# Side-chain changes in a nanobody against a cyanobacterial CENP-V/GFA protein

The surface covered by this nanobody combines strands, neighbouring loops and a proline-rich C-terminal tail. It belongs to a CENP-V/GFA domain-containing protein from Cyanobacteriota, and the sequence shown may be one domain of that protein. Every structure and binding outcome here is computed, and none comes from measurement.

Target sequence: MSEQKIEHKGSCFCGQISYQVLGEPFWVGHCHCTNCQRFTGSAFLSGALFEKSNFTLLSGEPTKFKSSDWGERGFCSRCGSQLIYEDTRLPDYIAINLGNLDEPNDFSPQMHIWTSSKRQWVHLNDGLPEYPKDPPMEVPA

Starting nanobody (VHH): EVQLVESGGGVVQPGGSLRLSCVASRIIIGFYLMAWYRQTPGNQRDWLATISVQDRTHYADSVKGRFTVSRDNAKNTVYLQMNSLRPEDTALYYCRDKFYNYWGQGTLVTVSS

Structure prediction before any mutation:
Amino acid sequence: MSEQKIEHKGSCFCGQISYQVLGEPFWVGHCHCTNCQRFTGSAFLSGALFEKSNFTLLSGEPTKFKSSDWGERGFCSRCGSQLIYEDTRLPDYIAINLGNLDEPNDFSPQMHIWTSSKRQWVHLNDGLPEYPKDPPMEVPA
Amino acid sequence: EVQLVESGGGVVQPGGSLRLSCVASRIIIGFYLMAWYRQTPGNQRDWLATISVQDRTHYADSVKGRFTVSRDNAKNTVYLQMNSLRPEDTALYYCRDKFYNYWGQGTLVTVSS
């Protein structure tokens, strides 16, 4: 019997780009890296990682920008909303921004990553784990 | 290597209970979407339960209300509490890391009178 997957929908500010993701994210967190800061124009980015096979564009197409050797960011060219992130190191996955969801509270961030570049004027008091860079995905052999 | 090791299987009478454990090594289990599956001979593995990174739980209809998935991050372990067991629950039970797609080797549960 196949796992049933709950739908979650999101869109850009102007609505011309909309999407759905199915099921549970593989990661939910806050990223303080400088690319996330620059892309959003903000202190950090809050996002969730899904399998690409569970992500579907419902309308429109994001404009893509290659932001690093391995990262590509999608946004709405009409309204500027930042929507998605794809990473060549995780080719089967896509990240969405929590703020673009119809129900942003469906997912709660579980950690802060890239705190090595967190801005000094950001004061964290949520008790979540902090990692200077990416969290470990595997223990070295 | 990354390993998932299931344990806690055994022989139990109908109506009984078992608690399965899945201990992970070389990965931090709290970072991953984890699931339980079971398999009878000649069939595909059937999904039973998922626990999200936020500890939200989801169940197949066949086990809802009888099985409970949970995890203990301090022990790097995922559990499946199985209550009100029936003969049709007889199977090889697997845990799975859905991000890297690692599978355990399975633990056998036999429910017979």

Residues are numbered sequentially along each chain, not by an antibody convention. In the starting model, the binder's CDR1 reaches the target's tail, CDR2 lies against target Glu24 and the stretch from Asp106 to Gln110, and CDR3 meets target Phe26, Tyr93 and Met137. Each round makes one mutation in the template, the best design so far, and is compared with it.

## 1. Gln54→Ser

The predicted binding call for Gln54→Ser in CDR2 is a loss. Binder Gln54 rests against target Phe107, Ser108 and Gln110 and hydrogen-bonds to the Ser108 backbone. The serine variant has no reliable pose, so its contacts cannot be read. Serine can also hydrogen-bond, but is probably too short to span the same distance.

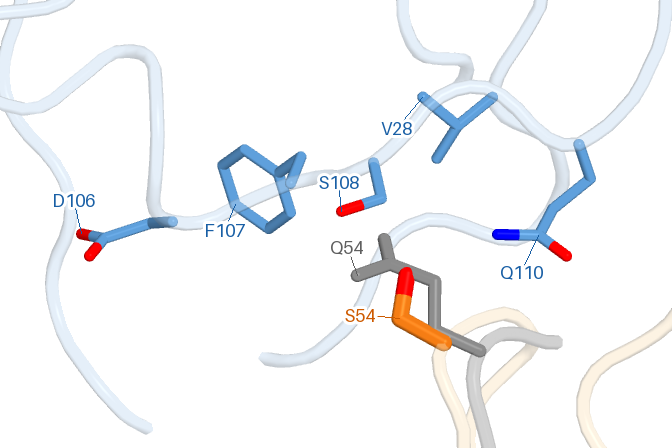
Gln54→Ser beside target Phe107, Ser108 and Gln110, with the old side chain gray, the new one orange and target residues blue. Dashes in these pictures mark polar contacts in a single prediction; some don't hold up in repeat predictions, and the text doesn't count them.

## 2. Arg56→Ile

Under Arg56→Ile, the interface is expected to weaken. In the template, this CDR2 arginine forms a salt bridge with target Glu24 and a hydrogen bond to the backbone of target Asp106. An isoleucine side chain can supply neither interaction, which may be why the variant cannot be placed on the target with confidence.

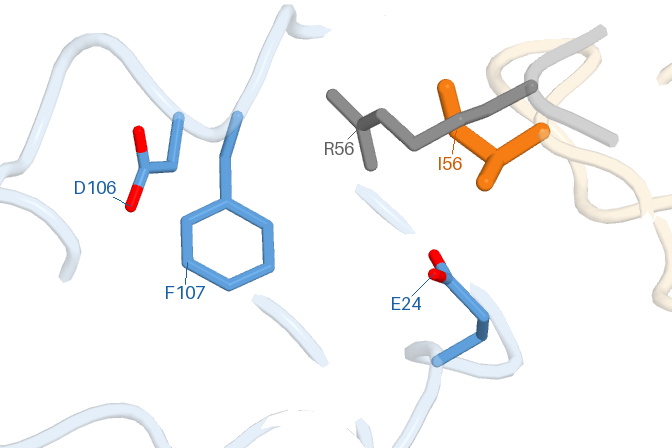
Arg56→Ile with target Glu24, Asp106 and Phe107.

## 3. Tyr100→Asn

With the template as the baseline, Tyr100→Asn leaves predicted affinity about the same. The CDR3 tyrosine lies against target Met137, which asparagine only grazes. Elsewhere, binder Tyr32 gains a hydrogen bond to the backbone of target Pro136, and binder Val53 meets target Gln110. Either the ring contributes little or these additions offset its removal. The starting design remains the template.

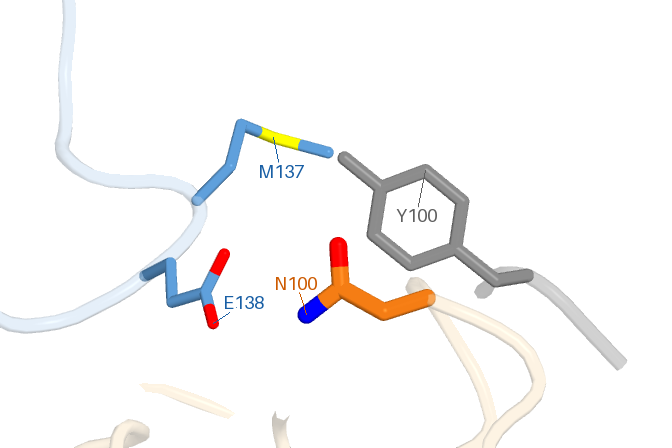
Tyr100→Asn near target Met137 and Glu138.

## 4. Leu33→Ile

For Leu33→Ile in CDR1, the computed binding call is a gain. Leucine touches target Glu24 and Phe26, whereas isoleucine keeps only Phe26. In the binder's CDR2, Ser52 gains a hydrogen bond to target Glu24 and Val53 settles against target Phe26 and Gln110, although His58 stops packing on Glu24. Moving the side-chain branch closer to the backbone may let CDR2 seat better. Ile33 is carried forward.

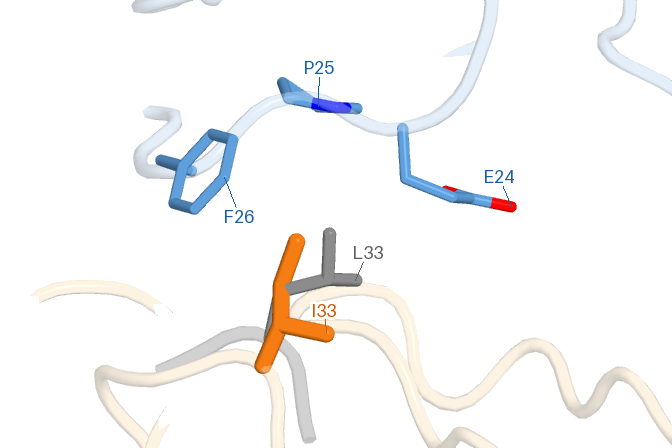
Leu33→Ile beside target Glu24, Pro25 and Phe26.

## 5. Val53→Asp

Under Val53→Asp, the modelled interface becomes much weaker. The CDR2 valine sits against target Phe26 and Gln110, and the aspartate variant adopts no dependable pose. A likely reason is that a carboxylate pressed against an aromatic face gives up its water without finding a positive partner.

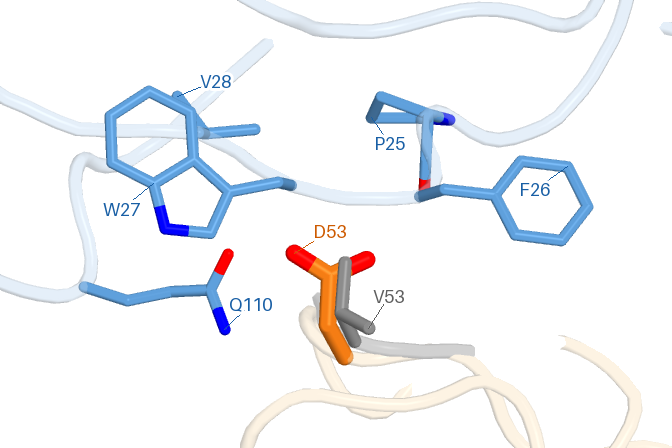
Val53→Asp, with the variant laid onto the template's pose, near target Phe26, Trp27, Val28 and Gln110.

## 6. Tyr102→Gly

Measured against no standard but the template, Tyr102→Gly holds predicted affinity near baseline. Neither residue makes persistent contact with the target from this CDR3 position. Removing an entire ring has little effect, presumably because it lies outside the working interface. The template keeps Tyr102.

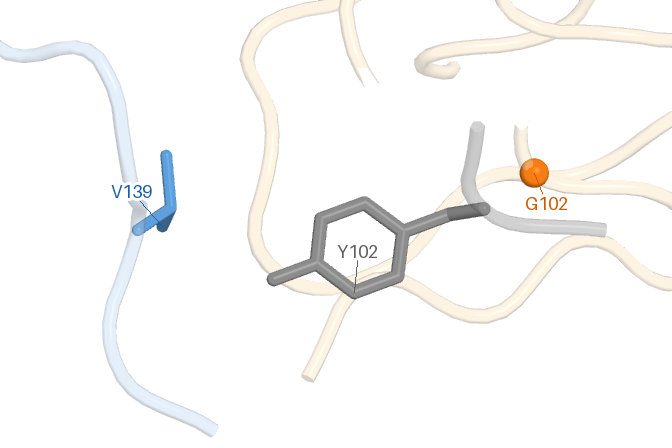
Tyr102→Gly with target Val139.

## 7. Arg56→Tyr

The predicted call for Arg56→Tyr is a large loss. Binder Arg56 packs against target Glu24, pairs with its charge and donates a hydrogen bond to the target's Asp106 backbone. No trustworthy pose emerges with tyrosine. Although long and able to donate a hydrogen bond, it is neutral and stiff, and seems unable to replace arginine.

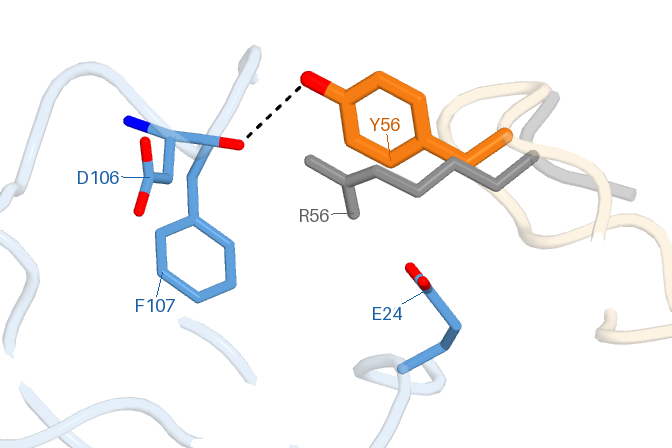
Arg56→Tyr with target Glu24, Asp106 and Phe107.

## 8. Tyr32→Ile

Under Tyr32→Ile, the interface is predicted to be neither stronger nor weaker. The CDR1 tyrosine lies against target Met137 and hydrogen-bonds to its backbone. Isoleucine lacks that bond and makes only slight contact, while binder Ile28 gains packing on target Pro136. That nearby contact may compensate, and the tyrosine's bond appears dispensable. The mutation is not retained.

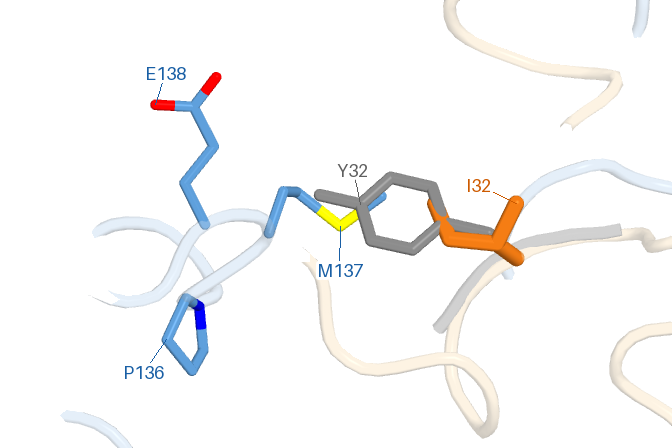
Tyr32→Ile beside target Pro136, Met137 and Glu138.

## 9. Arg56→Lys

Relative to the template, Arg56→Lys lowers predicted affinity. Lysine preserves the positive charge but only brushes target Glu24 and Asp106, without arginine's salt bridge or backbone hydrogen bond. Binder Ser52 also loses its bond to Glu24. Together with the isoleucine and tyrosine results, this suggests that charge alone is insufficient: arginine's long reach and flat guanidinium group can engage both partners at once.

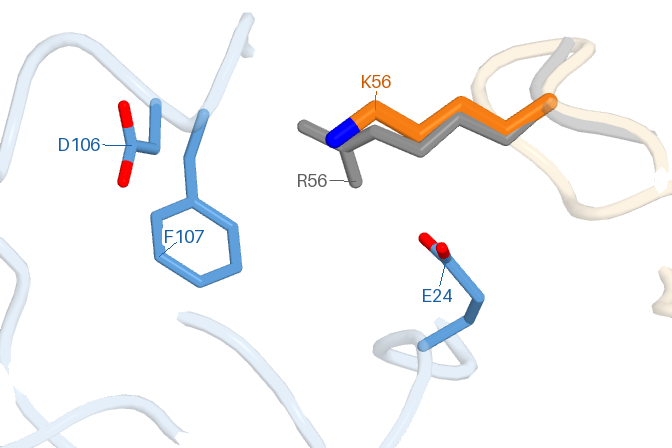
Arg56→Lys with target Glu24, Asp106 and Phe107.

## 10. Phe99→His

The computed binding call for Phe99→His is a loss. The CDR3 phenylalanine nestles against target Phe26 and Tyr93. Histidine keeps the Phe26 contact and adds a hydrogen bond to its backbone, but no longer packs on Tyr93. Binder His58 also regains contact with target Glu24. These additions apparently do not repay the removal of a larger, nonpolar ring from an aromatic patch.

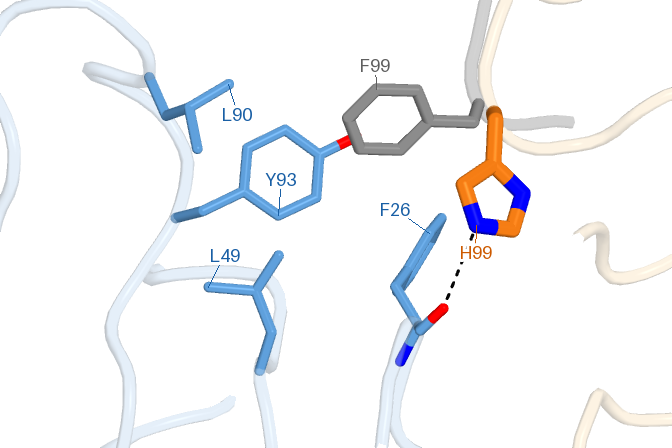
Phe99→His among target Phe26, Leu49, Leu90 and Tyr93.

## 11. Phe31→Leu

Under Phe31→Leu, the interface is expected to become far weaker. This CDR1 ring presses against target Met111 and Tyr131, whereas leucine makes only glancing contact with target Phe26 and Met111. A new salt bridge between binder Arg26 and target Glu138 does not rescue the design. Hydrophobic character alone seems inadequate here, probably because leucine lacks the ring's reach and flat surface.

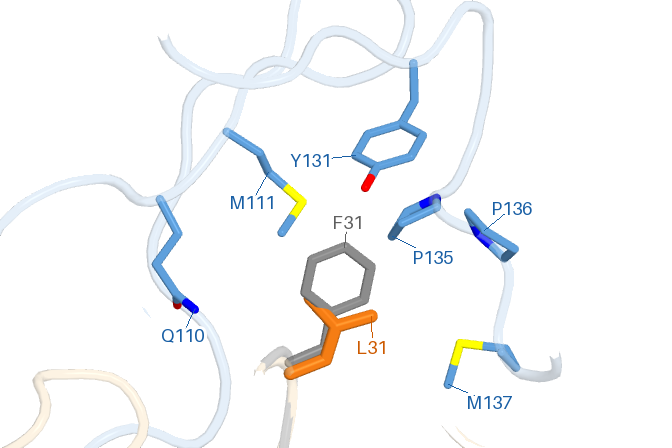
Phe31→Leu near target Met111, Tyr131 and Pro136.

## 12. Tyr32→His

Taking the template as baseline, Tyr32→His raises predicted affinity. Like tyrosine, histidine lies against target Met137 and hydrogen-bonds to its backbone. Binder Arg26 additionally gains contact with Ala141 at the target's C terminus. The smaller ring may keep the polar link while letting the tail settle more closely, although the contacts only hint at this. His32 joins Ile33 in the template.

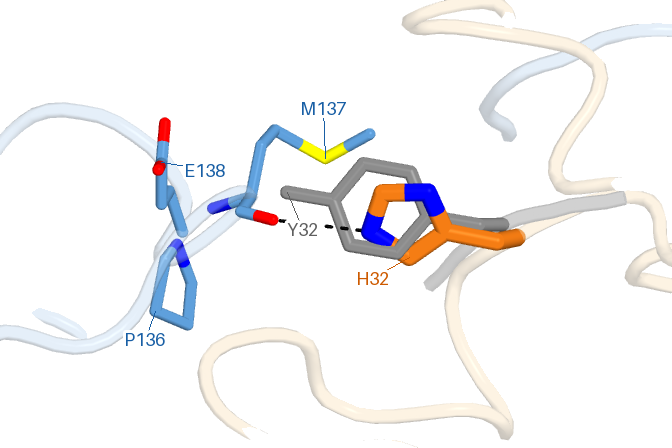
Tyr32→His beside target Pro136, Met137 and Glu138.

## 13. Gln54→Asn

For Gln54→Asn, the predicted call is a large loss. Asparagine retains the hydrogen bond to the backbone of target Ser108, but packs on that residue instead of Phe107. Binder His32 loses its packing on target Met137, and binder Ser52 its bond to target Glu24. An amide one carbon shorter may keep its bond only by shifting the binder. As with serine, length appears to matter.

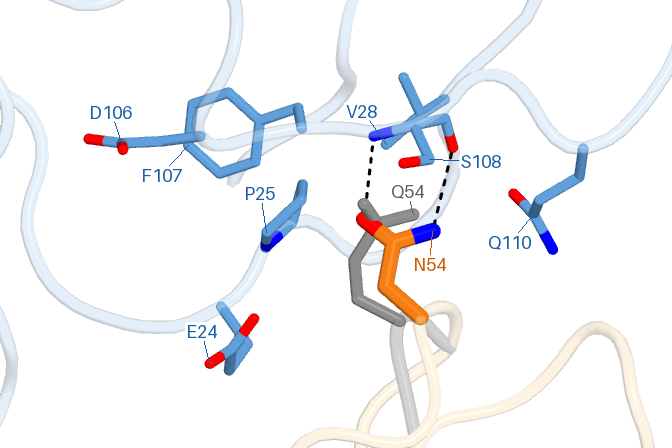
Gln54→Asn near target Glu24, Phe107, Ser108 and Gln110.

## 14. Tyr100→Phe

Under Tyr100→Phe, the modelled interface becomes stronger. Both rings lie against target Met137 and Glu138, so the contacts do not explain the improvement. Shedding a hydroxyl with no evident partner could make the ring easier to bury, though the neutral result with asparagine shows that a ring is not essential. Phe100 is carried forward with His32 and Ile33.

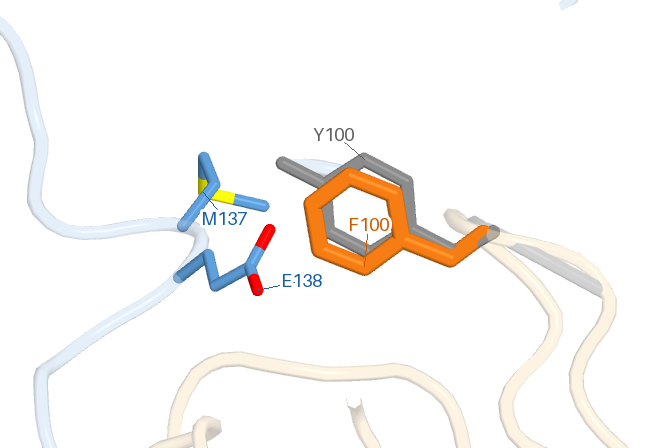
Tyr100→Phe against target Met137 and Glu138.

## 15. Lys98→Leu

Compared with the template, Lys98→Leu sharply lowers predicted affinity. Both side chains pack on target Phe26 from CDR3, leaving the size of the drop unexplained. Lysine forms a salt bridge with target Glu3 in the starting model, though not in this template. Its charge may still suit a surface flanked by glutamates, or its unbranched chain may fit better.

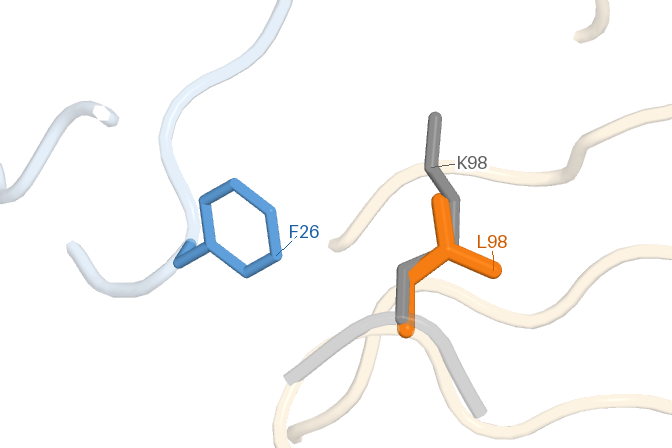
Lys98→Leu against target Phe26.

## 16. His32→Phe

The computed call for His32→Phe is a loss. Phenylalanine still touches target Met137 but cannot make histidine's hydrogen bond to the backbone. Binder Ile28 loses contact with target Pro136, while binder Tyr102 gains a bond to target Glu138. Since isoleucine matches tyrosine here without the Met137 bond, its absence is probably only part of the cause, and ring size and neighbouring packing may also count. His32 stays.

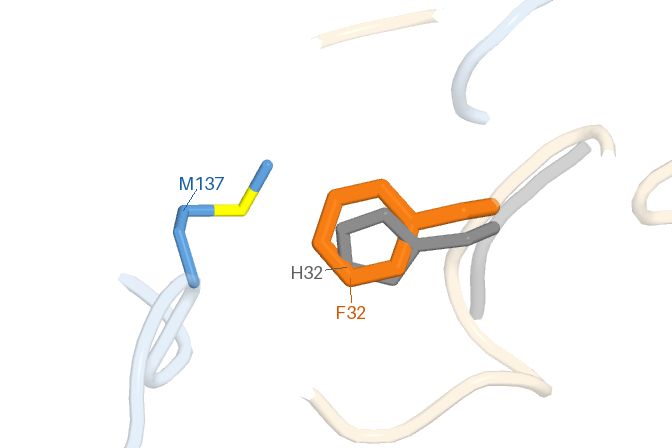
His32→Phe against target Met137.

## 17. Tyr59→His

Under Tyr59→His, the predicted interface is about as strong as before. Neither side chain maintains contact with the target from this CDR2 position, which plausibly accounts for the tolerance. The template is unchanged.

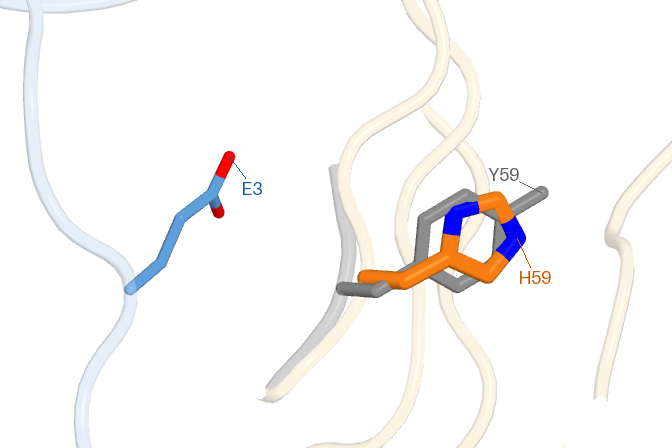
Tyr59→His with target Glu3.

## The resulting design

The best design carries Tyr32→His/Leu33→Ile/Tyr100→Phe. It is predicted to bind far better than the starting nanobody, and its interface is modelled with confidence.

Final sequence: EVQLVESGGGVVQPGGSLRLSCVASRIIIGFHIMAWYRQTPGNQRDWLATISVQDRTHYADSVKGRFTVSRDNAKNTVYLQMNSLRPEDTALYYCRDKFFNYWGQGTLVTVSS

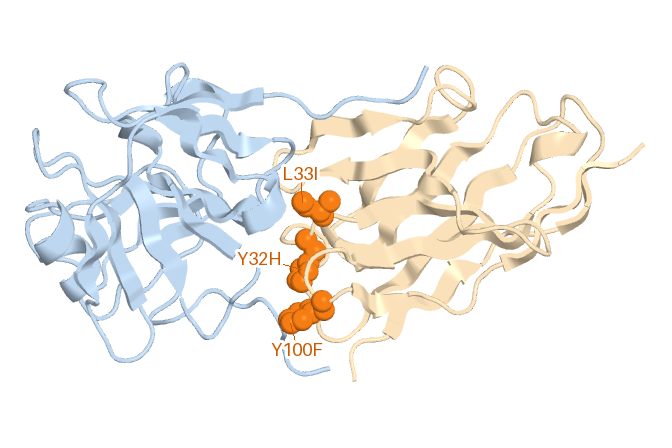
The final complex, with the target pale blue, the binder pale orange and the side chains that differ from the start as orange spheres.

## What the target wants from a binder

The predictions favor close packing around target Phe26, supplied by binder Ile33, Val53, Lys98 and Phe99, with Phe99 also reaching target Tyr93. Binder position 31 likewise calls for phenylalanine, whose ring covers target Met111, Tyr131 and Pro136.

On the polar side, the models prefer arginine at binder position 56 to link target Glu24 with the Asp106 backbone, while binder Ser52 and His58 also hydrogen-bond to Glu24. Binder position 54 needs glutamine's length to bond to target Ser108 while touching Phe107. Along the target's tail, the best residues tried are a small polar ring at binder position 32 and a nonpolar ring at 100, both against Met137.

The predictions argue against shortening binder Gln54, replacing Arg56 even with lysine, putting an acid at 53, or exchanging Phe31 or Lys98 for leucine. They also disfavor histidine at 99 and, relative to histidine, phenylalanine at 32. Binder positions 59 and 102 tolerate the changes tried but gain nothing from them. Every retained mutation is a modest change of shape or polarity at an existing contact.